Interviewer: The target is a bacterial hemerythrin-like domain-containing protein: MNAISQLTQQHRLCDADFALTEEAVRQADWPKARAVFQAFQRAMLQHFSLEEDSLFPAFEAATGSNMGPTAVMRNEHSQMRALMQDMDQLLSAEHAADYLSCADTLLILMQQHNMKEENILYPMCSQLITGFDAMVSAGSAA

The starting binder is an antibody Fv, numbered sequentially along each chain: VH: DVQLKQSGSSLVQPSQSLSVTCTVSGFSLTGNEDHWVRQSPGKGLEWLGVISDEGETEYNAAFISRLSITKDNSKSQVFFKMNSLQARDTAIYYCARSVADPSLSLLMAYWGQGTSVTVSS VL: DIQVTQTPSSLSASLGGKVTITCKTSQDIFNFLAWYQHKPGKGPRLLIHYRNTLQPGIPSRFSGSGSGRDYSFSISNLEPEDIATYYCLQDFKGSTFGGGTKLEIK

Modelled complex:
């Protein structure tokens, strides 16, 4: 499976964990909601780490700039981390309505973020980064 | 809305330095970068450099040896300094703020009023 | 550095007509090309970014196209207010303006 397909699959797996968490919250199954949210958050942070530690630096080296597309993506990662921290606190407090409100905001941000990566950034990485497939395969196995 | 106000125009003697301050006010989205651009009579628009909110800079290679861009986020100010001015540096100097776009472009959408600089011959 | 060659340097055209301006880059810029309008005494005005995306409020008679290293900008149905100098800008690696095209309407 090539790097673009692997990265896109990681997006879909994160989407699935997000949906499972939302379902558990709607059912007031708080032990399950907390457990699935932790799995979701872990998957998101692992995906972010692959990009921030390997993909973005390789792109920035290939272009000679860190003030272009990857700067936008890094900023959106920061916003999503902040939202996930808020959602974690709301789950611990069992505040369903406030959690679902934050989740709606995060969903929109995730969908827009993933679309930019899948349609614009990842195709550029494929053309600009030597060893792109191997790099993503190695980061994904961790 | 977002406004960029630049310090006033100046007459500079050859080999001296130019300093321009750009003050940003109004609501601004995250992910901003502040650029400097000049318009000279014979050459049109030239991009000079950019600074991020974190203070990282990139400069046009033709100017990198004599150009310094810095900022003070607590005062919402961006500072432009260029050394060793000559007659060919006579231009209108602009600051501009870019904002992020769904295409991943950083668009110079907001511009200062310009600072006219004349280097006496 | 990425070099940008904009042609022509000047243009004269009739009201209601169509003009086309081209920009060529020294390397692929992945559609990170913008078009600016510049009138004396004012700051530049962004018209188009990412090759062909119109800014809000810009009439559809302005258009952009191209890919890779070759990009074009067109104005159809020319109006007197279109008298200006037009610049392309690559913003893939740093930023580089083209040399500009001065448009006059006869």

How does it sit?

Designer: It covers the target's G64–G68 loop and nearby helices. Heavy L104, in CDR-H3, nestles among target P69, V72, M73, K116 and I120. Light F30, F32 and F92 gather around target M124, while heavy E56 and E58 hydrogen-bond to the loop. All structures here are model-generated, and binding effects are predicted from them, not measured.

Interviewer: What does heavy E33I/L106E do?

Designer: It scores far below the starting design. Heavy 33, in CDR-H1, loosens against target M67, and heavy 106, in CDR-H3, leaves V72. A carboxylate may suit these nonpolar surroundings poorly, though either mutation could be responsible.

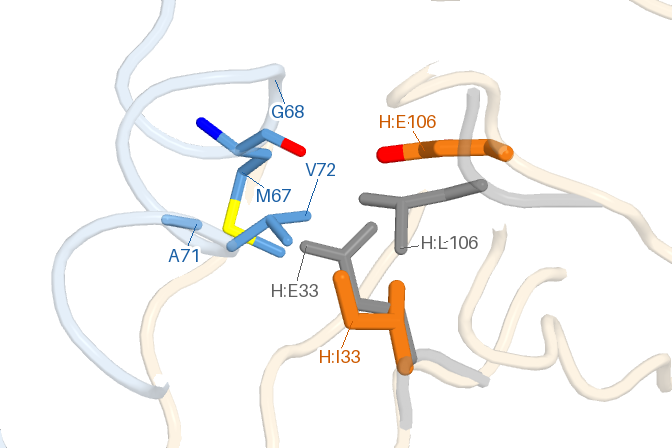
Heavy E33I/L106E near target M67, G68, A71 and V72, with old side chains gray, new ones orange and target residues blue. Only one of the repeated predictions is pictured each time, with dashes for its possible hydrogen bonds; some don't hold up in repeat predictions, and the text doesn't count them.

Interviewer: And heavy T57W/E58P, in CDR-H2?

Designer: A large predicted loss, with no reliable pose. Heavy T57 only grazes target M67, but E58 hydrogen-bonds to S65 and the N66 backbone. Proline cannot make those side-chain bonds, and tryptophan adds considerable bulk next door; either might unsettle the fit.

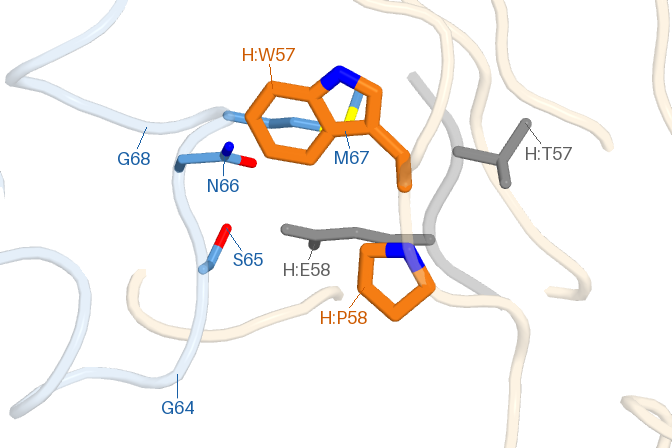
Heavy T57W/E58P laid onto the earlier pose, beside target G64 through G68.

Interviewer: How about heavy A100L with light F30Y?

Designer: That candidate ranks far worse, and its placement is uncertain. Heavy A100 normally rests on target V72, and light F30, in CDR-L1, on M124, Q127 and L128. Both side chains grow, so crowding is plausible but unconfirmed.

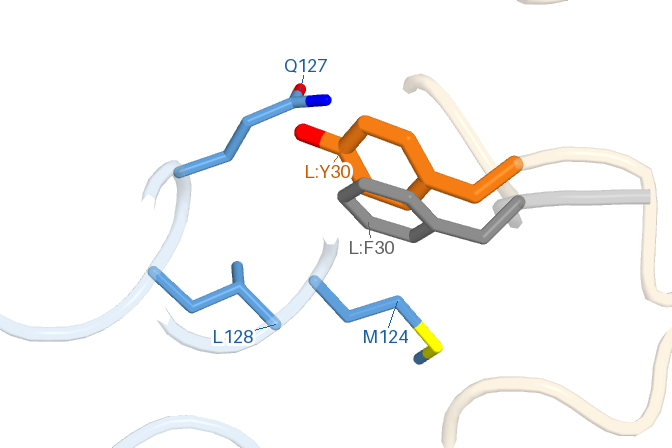
Light F30Y laid onto the earlier pose, by target M124, Q127 and L128.

Interviewer: What about heavy L106V alone?

Designer: It ranks better and becomes the parent sequence. Valine gives up leucine's contact with target V72 and has no steady partner, while heavy E33 slips off M67. However, light F32 and Y50 now reach target I120. Perhaps the shorter side chain lets the light chain settle closer.

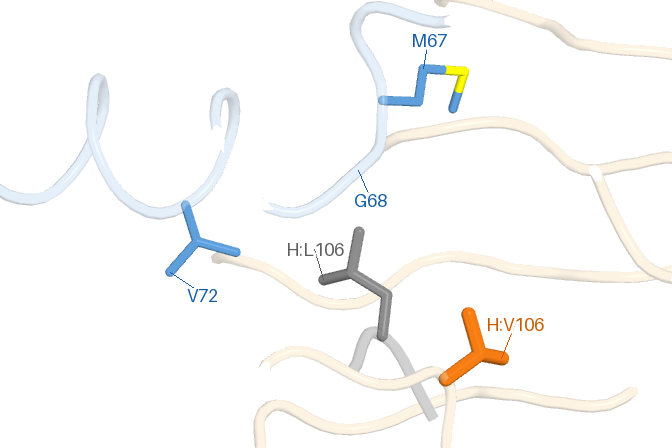
Heavy L106V near target M67, G68 and V72.

Interviewer: What happens with heavy E58K and light F32L?

Designer: The pair scores below the parent sequence. Lysine lies against target N66 and M67 but lacks glutamate's hydrogen bond to S65. Leucine, in CDR-L1, keeps P69 and M124 but loses I120. The pose shifts, and new backbone hydrogen bonds to target Q79 and K116 apparently fail to compensate.

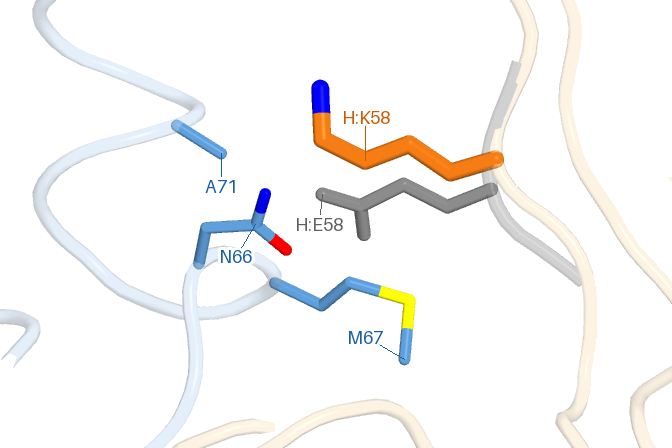
Heavy E58K by target N66, M67 and A71, with the old binder laid onto the new pose.

Interviewer: And heavy E56Y with light F30V?

Designer: This ranks far worse and yields no dependable pose. Heavy E56, in CDR-H2, now only skims target N66 and M67, whereas light F30 covers M124, Q127 and L128. Valine may be too short for that patch, though the tyrosine could also contribute.

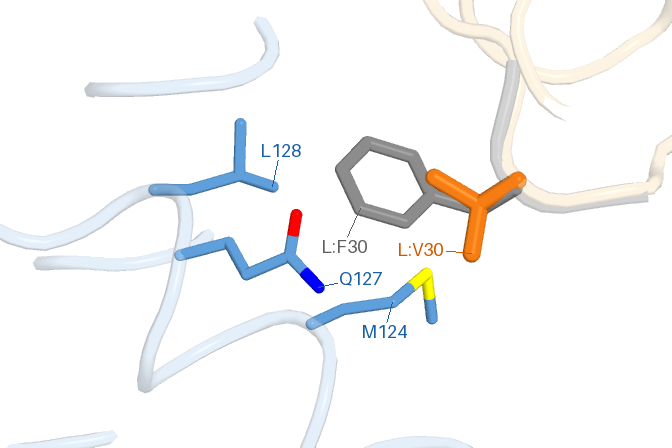
Light F30V laid onto the earlier pose, facing target M124, Q127 and L128.

Interviewer: Where does heavy E56D/P102I land?

Designer: Below the parent sequence. Aspartate meets target M67, and isoleucine, in CDR-H3, meets Q112 and K116, where the original residues make only glancing contact. Light F92 loses target M124, however. Proline restricts the backbone, so removing it might cost the loop some useful rigidity.

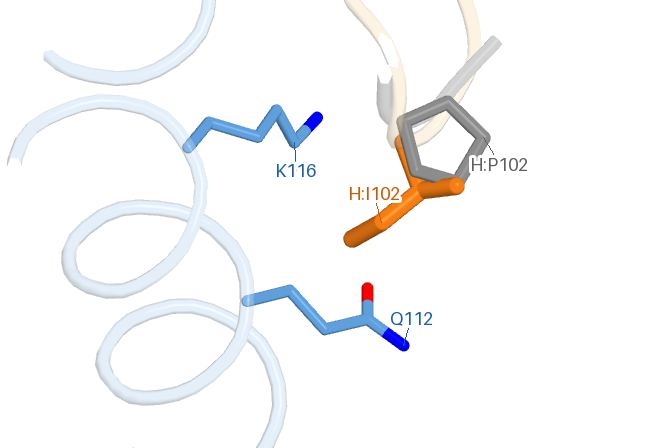
Heavy P102I beside target Q112 and K116.

Interviewer: What does light Y50K do in CDR-L2?

Designer: It brings a predicted loss. Tyrosine leans on target I120, which lysine hardly reaches. Heavy L104 also loses M73, light F30 loses M124, and light F32 loses P69. The ring seems to support the surrounding packing better than a flexible, charged side chain.

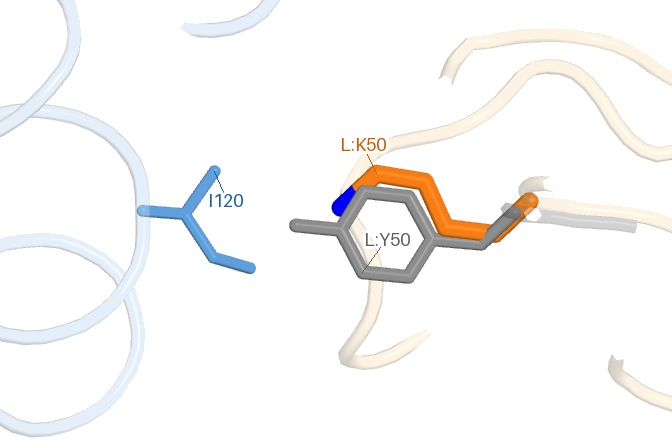
Light Y50K next to target I120.

Interviewer: And heavy P102L with light F30Y?

Designer: That scores far below the parent sequence. Leucine only brushes target K116, tyrosine keeps phenylalanine's partners M124, Q127 and L128, and heavy L104 loses M73. These modest contact changes don't explain so large a drop.

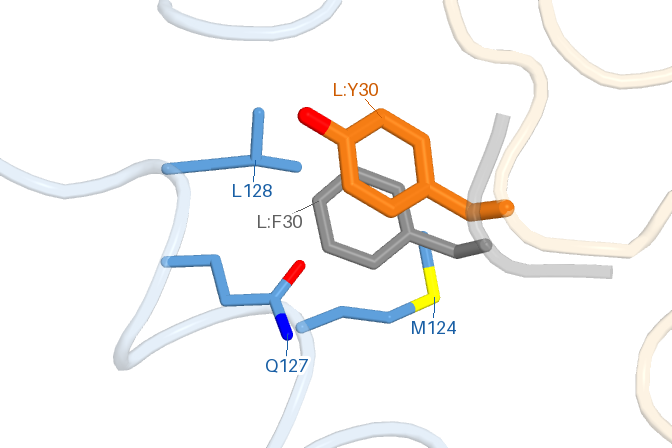
Light F30Y against target M124, Q127 and L128.

Interviewer: How does heavy S98A with light F32Y fare?

Designer: It ranks far worse. Heavy 98, in CDR-H3, has no steady target contact either way. Light 32 keeps M124 but loses P69 and I120, and light Y50 leaves I120 too. Despite some restored heavy-chain contacts, the added hydroxyl may fit this hydrophobic patch badly; an indirect effect of alanine remains possible.

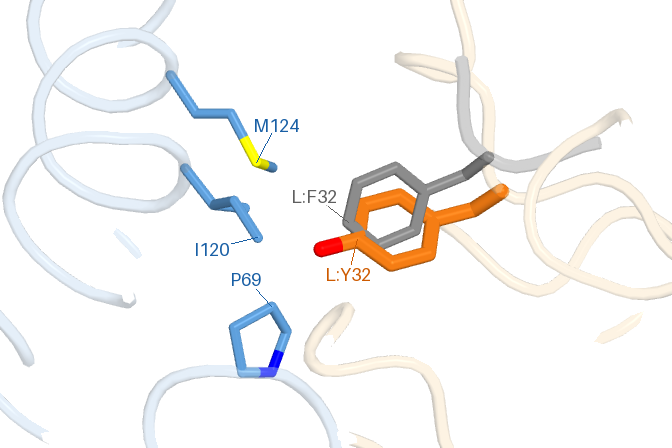
Light F32Y near target P69, I120 and M124.

Interviewer: What about heavy G31F with light F92L?

Designer: A predicted gain, so both enter the parent sequence. Glycine, in CDR-H1, has no stable contact, but phenylalanine spreads over target A71, V72 and N75. Neighbouring heavy T30 gains a backbone hydrogen bond to N75. Leucine, in CDR-L3, sits more loosely than the ring it replaces, which engages T63, M124 and L128. The newly covered helix surface is the likelier benefit, but neither mutation appears alone.

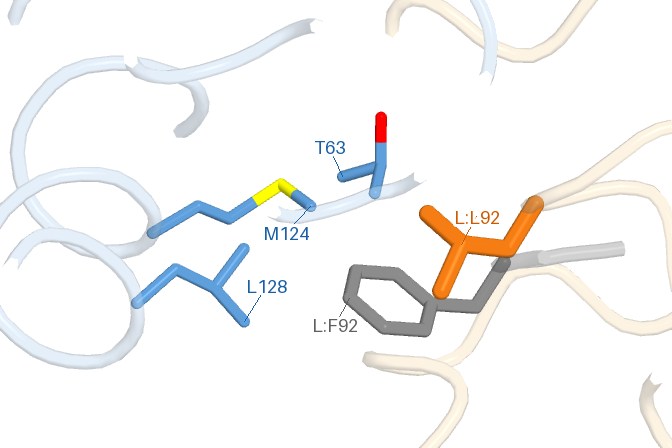
Light F92L by target T63, M124 and L128.

Interviewer: And heavy S103F with light K93R?

Designer: They score below the new parent sequence. Phenylalanine, in CDR-H3, just grazes target I120, as serine does. Arginine, in CDR-L3, keeps G64 and adds a hydrogen bond to the T63 backbone. Meanwhile heavy T30 loses N75 and Q79, suggesting that the local improvement comes at a cost elsewhere.

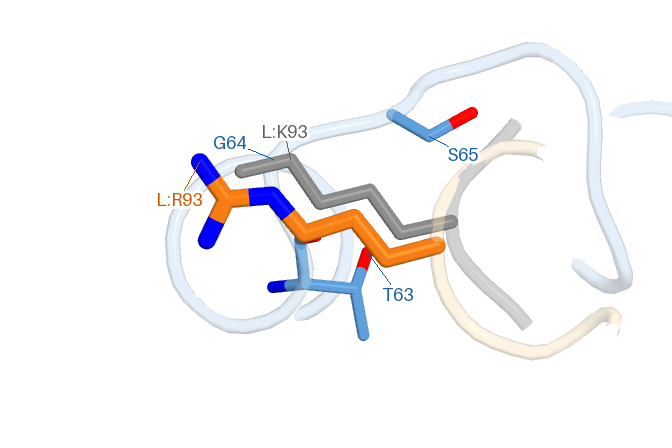
Light K93R beside target T63, G64 and S65.

Interviewer: What comes of heavy S52I/P102I?

Designer: It ranks worse. Isoleucine 52, in CDR-H2, presses on target M67 more than serine does, and isoleucine 102 reaches M115 and K116. Yet heavy E33 and V50 both lose M67, so the larger residue at 52 may displace its neighbours. Removing the proline could matter too.

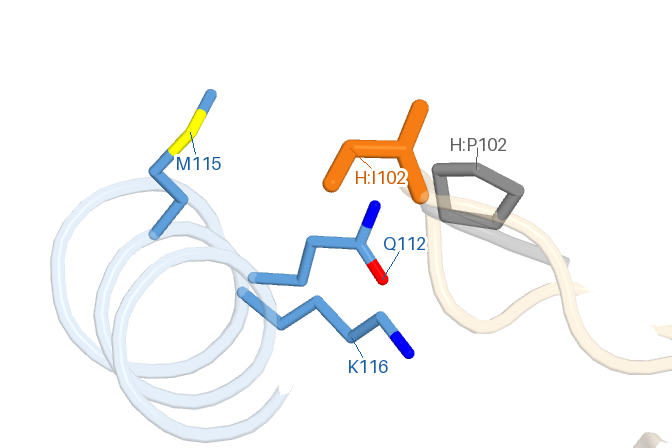
Heavy P102I near target Q112, M115 and K116.

Interviewer: How about heavy E33Q with light S95E?

Designer: This candidate scores above the parent sequence and replaces it. Glutamine keeps the packing on target M67 and adds a hydrogen bond to its backbone. An amide can donate to a carbonyl, which a charged glutamate cannot. Light L92 also settles onto T63 and P69, and heavy L104 reaches L121. Light 95, in CDR-L3, has no steady contact before or after, so its share is unknown.

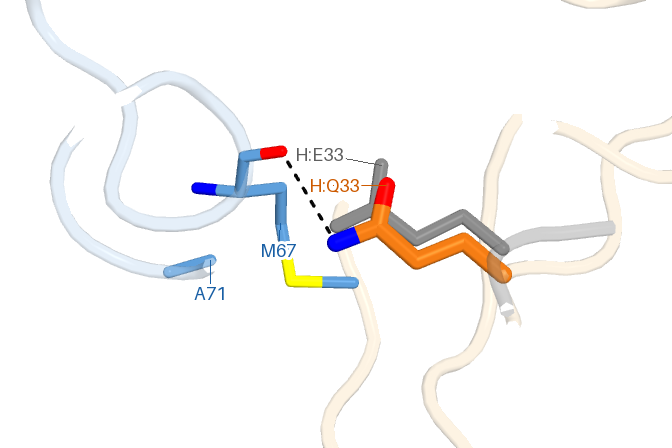
Heavy E33Q by target M67 and A71.

Interviewer: And heavy F31R with light Y50Q?

Designer: The predicted loss is large. Arginine keeps target N75 but abandons A71 and V72, while glutamine loses tyrosine's already faint contact with I120. Light L92 also leaves P69 and M124. Polar side chains probably cover these nonpolar spots less well than rings.

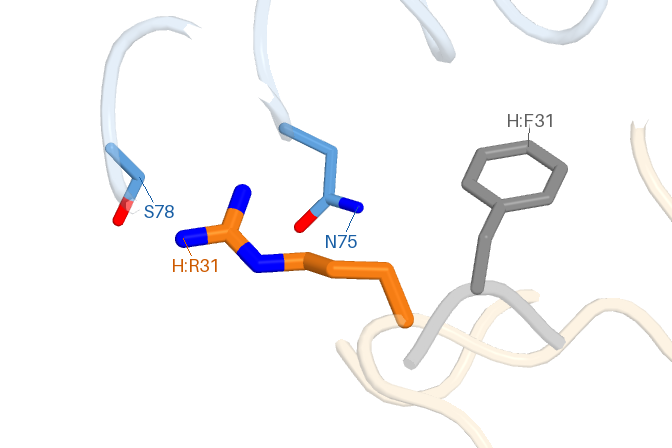
Heavy F31R near target N75 and S78, with the old binder laid onto the new pose.

Interviewer: Which design comes out best overall?

Designer: The one carrying heavy G31F/E33Q/L106V and light F92L/S95E. It ranks far better than the start, with a confidently predicted interface: VH: DVQLKQSGSSLVQPSQSLSVTCTVSGFSLTFNQDHWVRQSPGKGLEWLGVISDEGETEYNAAFISRLSITKDNSKSQVFFKMNSLQARDTAIYYCARSVADPSLSVLMAYWGQGTSVTVSS VL: DIQVTQTPSSLSASLGGKVTITCKTSQDIFNFLAWYQHKPGKGPRLLIHYRNTLQPGIPSRFSGSGSGRDYSFSISNLEPEDIATYYCLQDLKGETFGGGTKLEIK

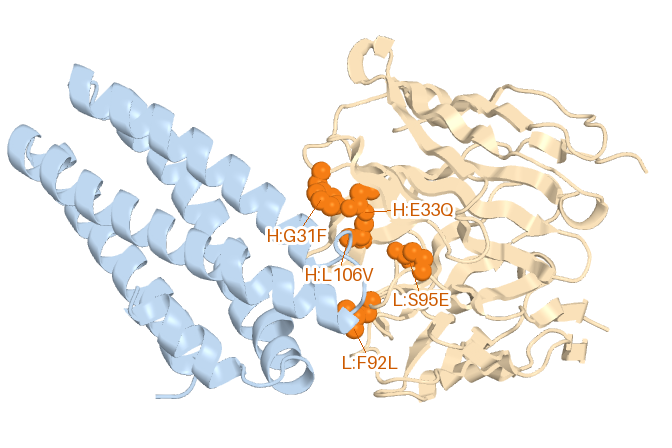
The final complex, with the target pale blue, the binder pale orange and side chains that differ from the start as orange spheres.

Interviewer: So what does this target want from a binder?

Designer: The predictions favor a hydrophobic centre with well-placed hydrogen bonds beside it. Heavy L104 sits among target P69, V72, M73, K116, I120 and L121. Light F30 and F32, joined by L92, surround target M124, and heavy F31 covers A71, V72 and N75. On the polar side, heavy Q33 bonds to the target's M67 backbone, E58 to S65, and the T30 backbone to N75. Valine is preferred to leucine at heavy 106, and tyrosine to lysine at light 50.

They disfavor candidates that replace light F30 or F32, even with tyrosine, remove heavy E58 or P102, or put charge at heavy 31 or 106. Those warnings come from paired mutations, so individual blame is uncertain. An added contact is not enough by itself, since several candidates gain one, lose established packing elsewhere and rank worse.